# Side-chain swaps in a nanobody against a STAS/SEC14 protein

The target is a STAS/SEC14 domain-containing protein from Desulfosarcina.

Target sequence: MPIQRHTDQAKRLTILTATGEVLVDEIVEVVSAFKDDLPALNILWDFRKAYLTESFESEFTRGIAKLAKTSVGLRRDGKTAYVASSDLVFGMCRMFTTQLGLEGALHSTMVFREMDEALKWLCD

Starting nanobody, numbered sequentially along the chain: QVQLVETGGGLVQAGGSLRLSCAASGSTFSIIQMGWFRQAPGKEREFVATISSLGGSTYYADSVKGRFTISRDNGKNMVYLQMHSLKPEDTAIYYCAALDVSRDYAESYFDYWGQGTQVTVSS

Predicted starting complex, target first:
């Protein structure tokens, strides 16, 4: 399922919305495009209507390696939030972002269950 | 509400092997990832290996690939680090860490940490 990208310039926020099954390659494709079409200062991944299957899990290691390579040198002062309501998607977001952080790929990142808490944090 | 206790550290000669164990107790059913970190005197704590509860995916720091193996016994809430071909550079305090899904929100780092176990590799 394609991930939808929308930027609110007034809020300096790029929102990436996933609906239905999320594939690792869809995430990699979106992030790989950042060098050619820069996101806003702050980024929000909205996974509230997304689900993951064993196909995502089986590609997890490859996805981490690709994203770490793609994200090298993209350290910024901005914030990245992930919003996921289900335990499965929330847990996958936490593992994914934690491992990316260990590879040096992420900065100022949090995972939330509620959209309004994520937006509040992003506007701080 | 989660305790992590490392065991298995000790003194070993270069080229030797050692197996570290981490026992998790308390409210452990929501732990989704565990890992090993190490800290040598005067250095920052560094990532060694992680293992997820979902599919058993493993990750290793470049400095330990091919020499160390992380594994998990889900029935006993145990995580292991099997170390082979040990070098003096592997000398450090080794810490177990765990990631918990029960949080309402969290930064991208581990929630619980053990007190560590010393590994010393002599030349």
């Amino acid at each position: 399922m394609p991930i939808q990208r929308h930027t609110d310039q007034a809020k300096r926020l790029t929102i990436l919305t996933a609906t239905g099954e999320v594939l690792v390659d869809e995430i990699v494709e979106v992030v790989s495009a950042f060098k050619d079409d820069l996101p806003a200062l702050n980024i929000l991944w909205d996974f509230r209507k997304a689900y993951l299957t064993e196909s995502f899990e089986s590609e997890f290691t490859r996805g981490i390696a690709k994203l770490a390579k793609t994200s090298v040198g993209l350290r910024r002062d901005g914030k990245t939030a992930y919003v996921a309501s289900s335990d499965l998607v929330f847990g996958m977001c936490r593992m994914f972002t934690t491992q990316l952080g260990l590879e040096g790929a992420l900065h100022s990142t949090m995972v939330f269950r509620e959209m309004d808490e994520a937006l509040k944090w992003l506007c701080d | 509400q989660v305790q992590l206790v490392e065991t298995g550290g000790g003194l070993v000669q270069a080229g030797g092997s050692l197996r570290l164990s981490c026992a998790a107790s308390g409210s452990t059913f929501s732990i989704i990832q565990m890992g090993w970190f190490r800290q040598a005197p005067g250095k920052e704590r560094e990532f060694v290996a992680t293992i997820s509860s979902l599919g058993g995916s493993t990750y290793y720091a470049d400095s330990v690939k091919g020499r160390f193996t992380i594994s998990r016994d889900n029935g006993k809430n145990m995580v292991y680090l099997q170390m082979h071909s040990l070098k003096p550079e592997d000398t450090a305090i080794y810490y177990c860490a765990a990631l918990d899904v029960s949080r309402d929100y969290a930064e991208s780092y581990f929630d619980y940490w053990g007190q560590g176990t010393q590994v010393t590799v002599s030349s």

All structures and outcomes here come from computation, and none has been measured experimentally.

## L99Y and V101T

In the binder's CDR3 loop, Leu99 rests against target Arg94 and Met95, while Val101 touches target Phe90 and hydrogen-bonds through its backbone to Arg113. In what direction, if any, would L99Y with V101T move predicted binding?

Sharply downward. No reliable bound arrangement emerges, so the starting design remains the running best. Tyrosine may crowd the target helix, or threonine may be too polar for Phe90.

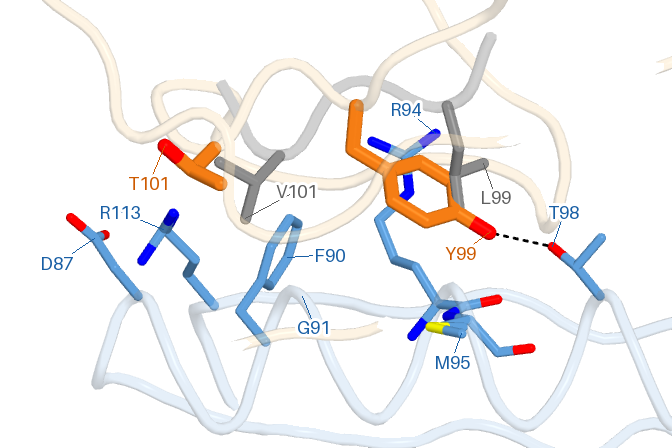
L99Y and V101T, with old side chains gray, new ones orange, and target residues including Phe90, Arg94 and Met95 blue. These views use one predicted model apiece and draw its polar contacts as dashes; a bond that most other predictions lack is treated as absent in the text.

## I32S and L99F

Binder Ile32, in CDR1, lies against target Gly91 and Met95, sharing the methionine with binder Leu99. Does I32S with L99F improve or worsen binding?

It greatly worsens predicted binding, and the binder cannot be placed with confidence. Serine may give up useful hydrophobic contact, or the ring at 99 may not fit.

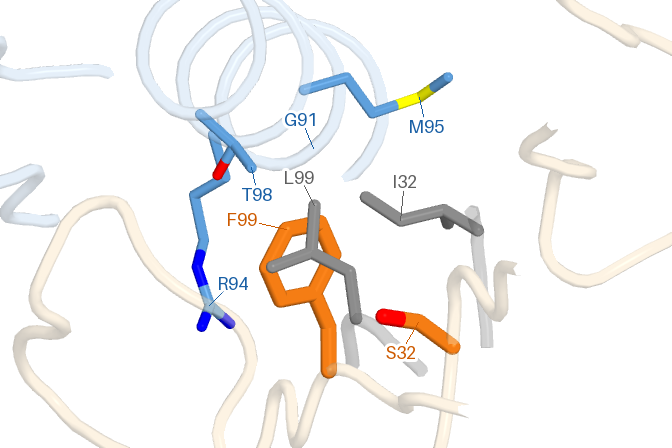
L99F and I32S beside target Gly91, Arg94, Met95 and Thr98.

## D104N and E107G

In CDR3, Asp104 pairs backbone to backbone with target Arg113. Binder Glu107 touches target Met110, and its backbone bonds to Arg94. Is binding diminished in the D104N, E107G mutant?

No, predicted binding is enhanced, and this becomes the running best. Both backbone bonds survive, though position 107 leaves Met110 and binder Tyr59 loses some contact. Glycine may let the loop bend more comfortably, or shedding negative charge may help; the contacts alone don't explain the gain.

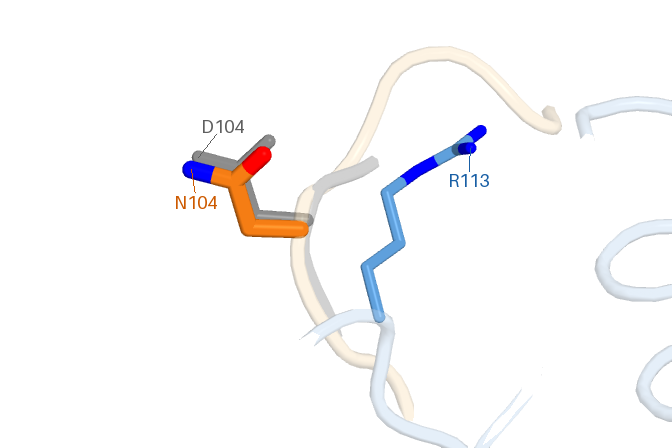
D104N beside target Arg113.

## S57Y and D111Y

Binder Ser57, in CDR2, touches target Glu57, and CDR3's Asp111 forms a salt bridge with target Arg94. What do S57Y and D111Y do to affinity?

They lower predicted affinity steeply, leaving no trustworthy model of the complex. Losing the charge pair is a plausible cause, though added bulk at 57 could contribute.

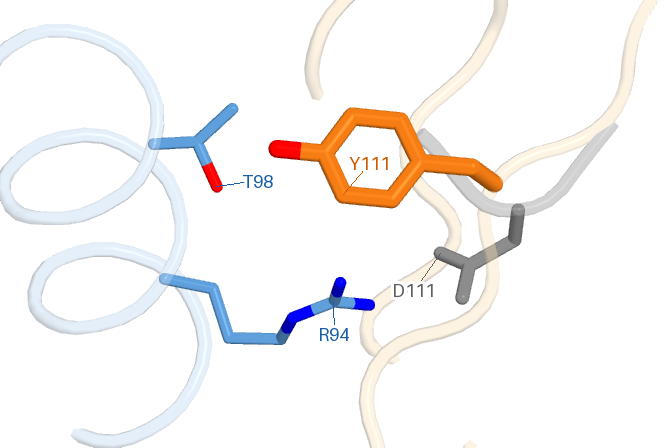
D111Y beside target Arg94 and Thr98.

## Y59L and L99Y

CDR2's Tyr59 contacts target Phe60, Thr61 and Gln99 and bonds to the backbone of Glu57. Binder Leu99 sits by target Arg94 and Met95. Should Y59L with L99Y be considered a gain-of-binding mutant?

No, it is predicted to lose binding heavily, and its placement is uncertain. A ring at 99 again accompanies a large loss, which suggests crowding, although removing Tyr59 may also hurt.

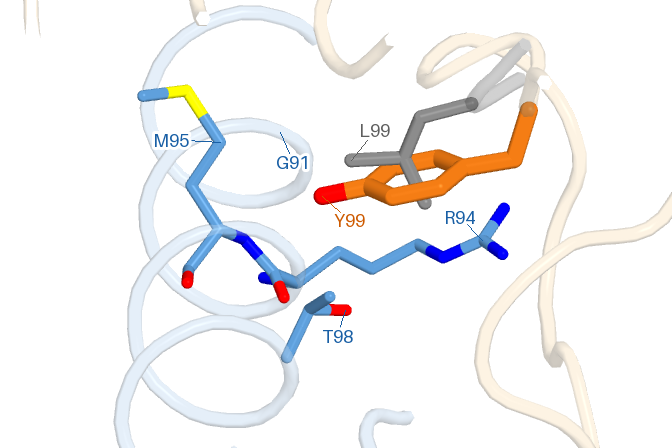
L99Y among target Gly91, Arg94, Met95 and Thr98.

## N104M and F110L

Binder Asn104 pairs with the backbone of target Arg113, and Phe110, later in CDR3, leans on target Thr98. If your budget covers only mutants that improve binding, does N104M with F110L qualify?

It doesn't; computed binding falls a long way, with no dependable structure to inspect. Either swap might disturb the loop's shape.

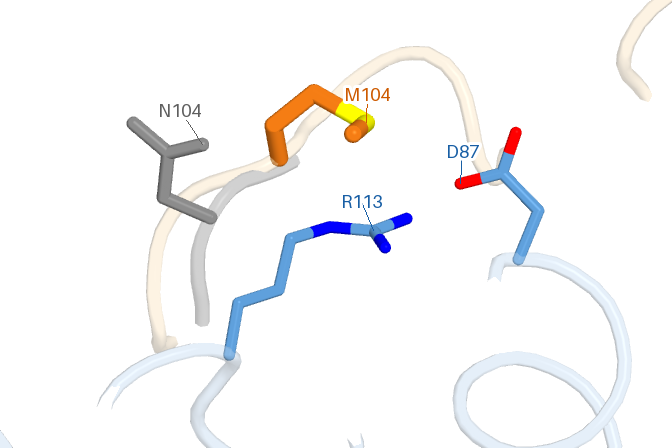
N104M near target Asp87 and Arg113.

## Y59A and D100F

Binder Tyr59 spans target Phe60, Thr61 and Gln99, while the backbone of CDR3's Asp100 bonds to target Arg94. Which way, if any, would Y59A with D100F move binding?

Far downward, in a prediction that yields no convincing complex. Alanine cannot cover the surface that tyrosine does, and phenylalanine may be too large at 100.

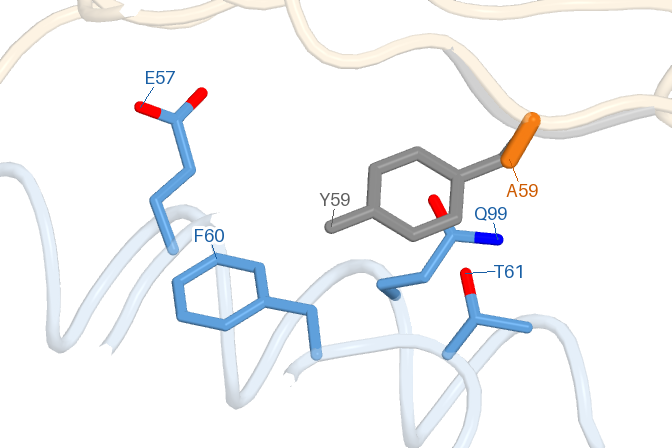
Y59A beside target Glu57, Phe60, Thr61 and Gln99.

## I32L and A106L

Binder Ile32 touches target Gly91 and Met95. CDR3's Ala106 tucks against target Arg94 and pairs with the strand backbone at Val111. Do I32L and A106L improve or worsen binding?

They worsen modelled binding severely, leaving the docking unresolved. Leucine probably lacks room where the backbones meet, though its different branching at 32 could also matter.

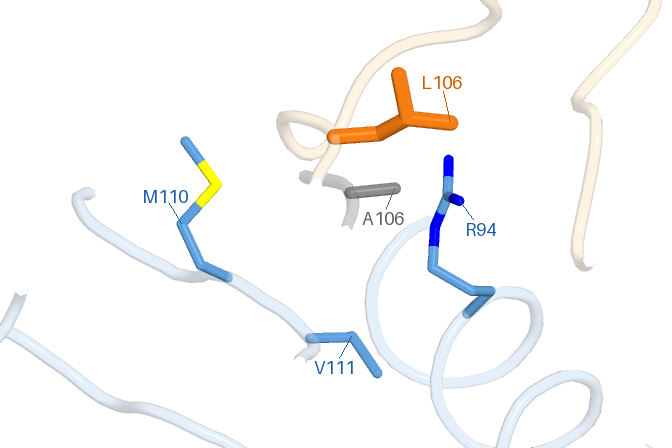
A106L beside target Arg94, Met110 and Val111.

## R103M and S108N

In CDR3, Arg103 bonds through its backbone to target Arg113, and Ser108 only grazes target Thr97, Thr98, Leu106 and Thr109. Is binding diminished by R103M with S108N?

No, it is predicted to strengthen, and both swaps join the running best. Met103 keeps the backbone bond and settles against target Phe90 and Arg94. Asn108 hydrogen-bonds to Thr97 and fits more closely against the threonines, while binder Tyr59 gains contact with target Thr61 and Ile64. A neutral, oily chain likely suits Phe90 and the nearby arginines, and an amide suits threonine hydroxyls, so either swap could be responsible.

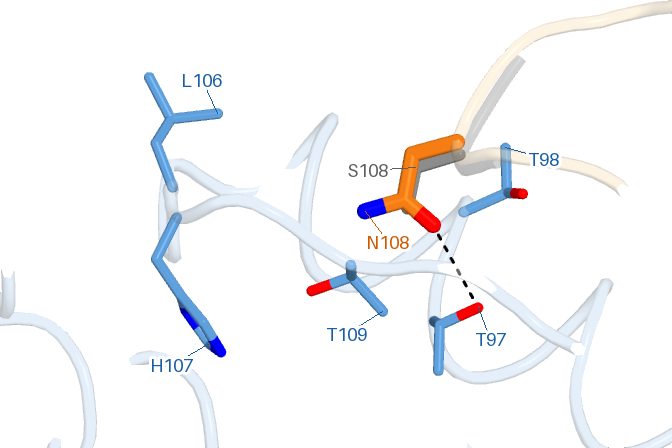
S108N among target Thr97, Thr98, Leu106 and Thr109.

## L54I and M103R

CDR2's Leu54 touches target Met92, and binder Met103 lies against target Phe90 and Arg94. What do L54I and M103R do to affinity?

Nothing meaningful; predicted affinity holds steady, and neither swap is kept. Ile54 adds contact with target Leu88 and Met95, but Arg103 brings positive charge near Arg94, and binder Asn108 lets go of target Thr97. Gains and losses may cancel.

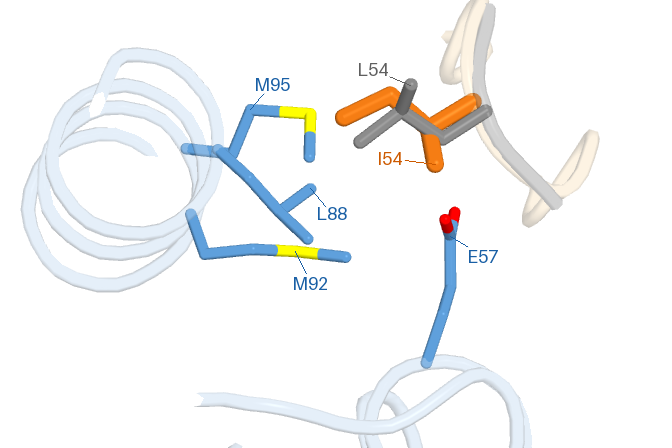
L54I beside target Glu57, Leu88, Met92 and Met95.

## M103R and G107A

Binder Met103 covers target Phe90 and Arg94, and the backbone of binder Gly107 bonds to that same arginine. Is M103R with G107A a gain-of-binding mutant?

No, the predicted loss is large. Arg103 faces a like charge and loses its backbone bond to target Arg113, while Ala107 merely brushes Arg94. Since M103R is tolerated alongside L54I, suspicion falls on alanine reshaping the loop, though no mutant tests it alone.

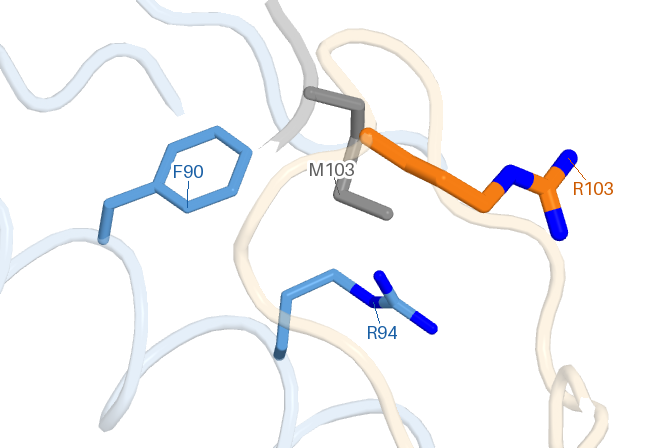
M103R beside target Phe90 and Arg94.

## M103K and G107N

Binder Met103 and Gly107, both touching target Arg94, now become lysine and asparagine. On a budget reserved for improvements, does M103K with G107N qualify?

It doesn't; predicted binding goes down. Both positions keep their backbone bonds, but Lys103 gives up the packing against target Phe90 and Arg94, and binder Asn108 loses its bond to target Thr97. Lost hydrophobic contact and a less pliable loop are both plausible causes.

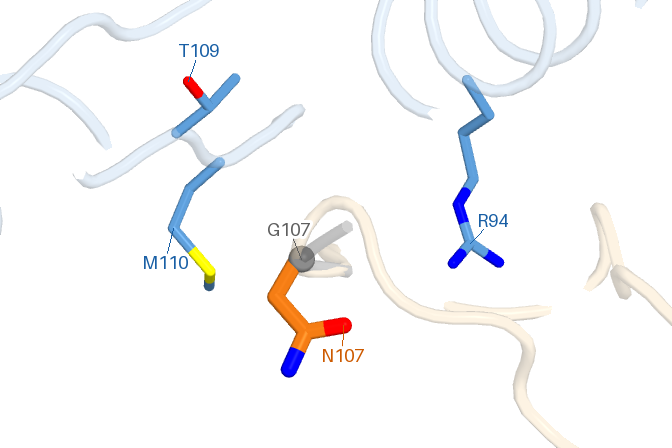
G107N near target Arg94, Thr109 and Met110.

## T50G and Y105T

CDR2's Thr50 hydrogen-bonds to target Gln99, and CDR3's Tyr105 lies across target Met110 and Phe112. In what direction, if any, would T50G with Y105T move binding?

Steeply downward in the computation, with no credible bound position. Threonine probably cannot replace the ring on this hydrophobic strand, and glycine has no hydroxyl to offer Gln99.

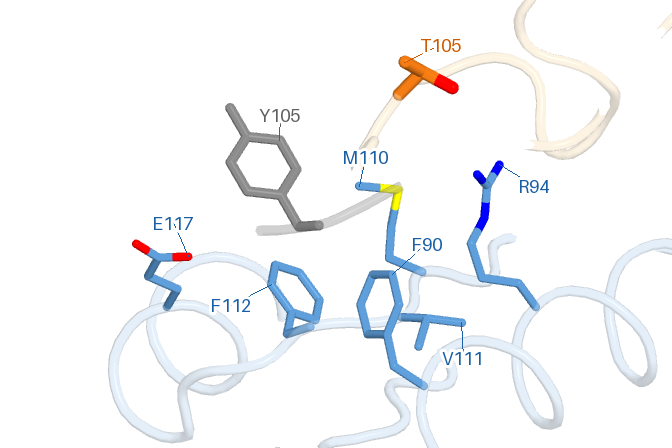
Y105T near target Met110, Val111 and Phe112.

## L54I and D100G

Binder Leu54 rests on target Met92, and binder Asp100 holds target Arg94 through its backbone. Does L54I with D100G improve or worsen binding?

It improves predicted binding and becomes the running best. The contacts are unchanged, so they offer no explanation. Glycine may relax CDR3, or isoleucine may fit more snugly.

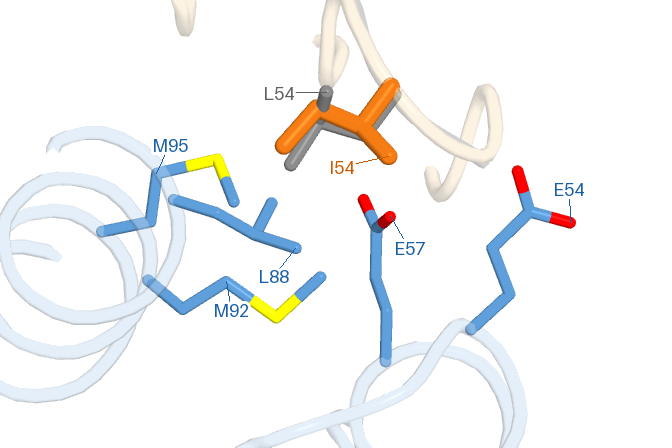
L54I among target Glu57, Leu88, Met92 and Met95.

## I32R and S52L

Binder Ile32 contacts target Gly91 and Met95, while CDR2's Ser52 hydrogen-bonds to target Glu57. Is binding diminished in the I32R, S52L mutant?

No, computed binding is enhanced, and both swaps are kept. Arg32 still touches Met95, Leu52 nestles against target Phe60 and Met95, and binder Ile54 also reaches Phe60. The added hydrophobic packing may outweigh the hydrogen bonds lost from binder positions 50, 52 and 55.

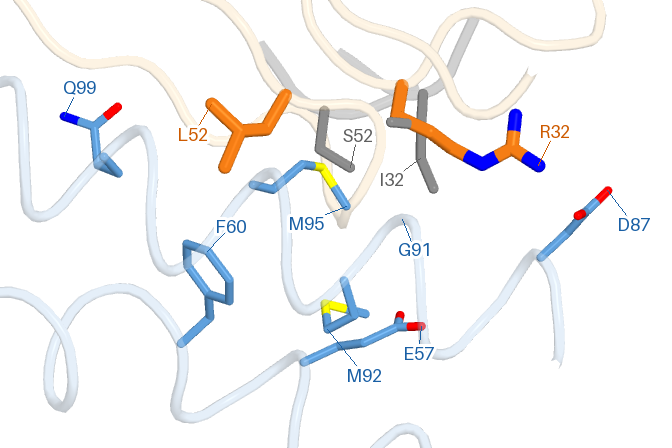
I32R and S52L near target Glu57, Phe60, Gly91 and Met95.

## What this target wants

The overall best carries I32R, S52L, L54I, D100G, R103M, D104N, E107G and S108N. Its interface is confidently modelled, and it is predicted to bind far better than the start.

Final sequence: QVQLVETGGGLVQAGGSLRLSCAASGSTFSIRQMGWFRQAPGKEREFVATILSIGGSTYYADSVKGRFTISRDNGKNMVYLQMHSLKPEDTAIYYCAALGVSMNYAGNYFDYWGQGTQVTVSS

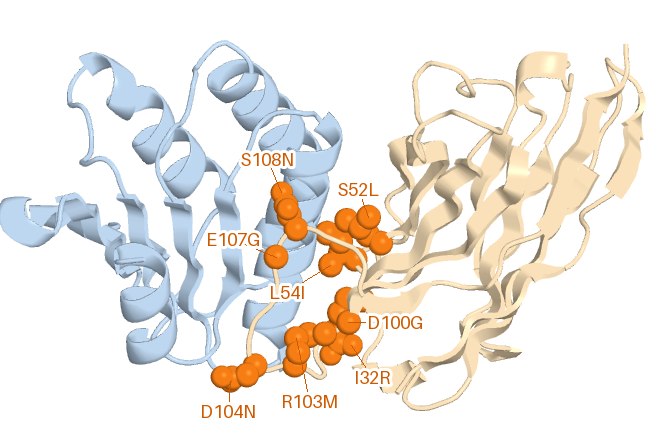
The final complex, with the target pale blue, the binder pale orange and changed side chains as orange spheres.

Because the swaps come in pairs, preferences at single positions are inferences. The predictions favor a CDR3 that surrounds target Arg94, with a salt bridge from Asp111 and backbone bonds from positions 100, 107 and 109, while positions 104 and 106 pair with the target's backbone. Within this loop, they favor glycine at 100 and 107, little bulk at 106, asparagine at 104 and 108, nonpolar chains at 99, 101 and 103, and aromatic rings at 105 and 110.

Elsewhere, they favor hydrophobic binder residues at 52 and 54 over target Phe60, Met92 and Met95, and tyrosine at 59 against target Thr61 and Gln99. Framework Phe37 and Phe47, never varied, cover target Leu102. The changes to avoid in the binder appear to be rings at 99, bulk at 106, positive charge at 103, a side chain at 107, and removal of Tyr59, Tyr105 or Asp111.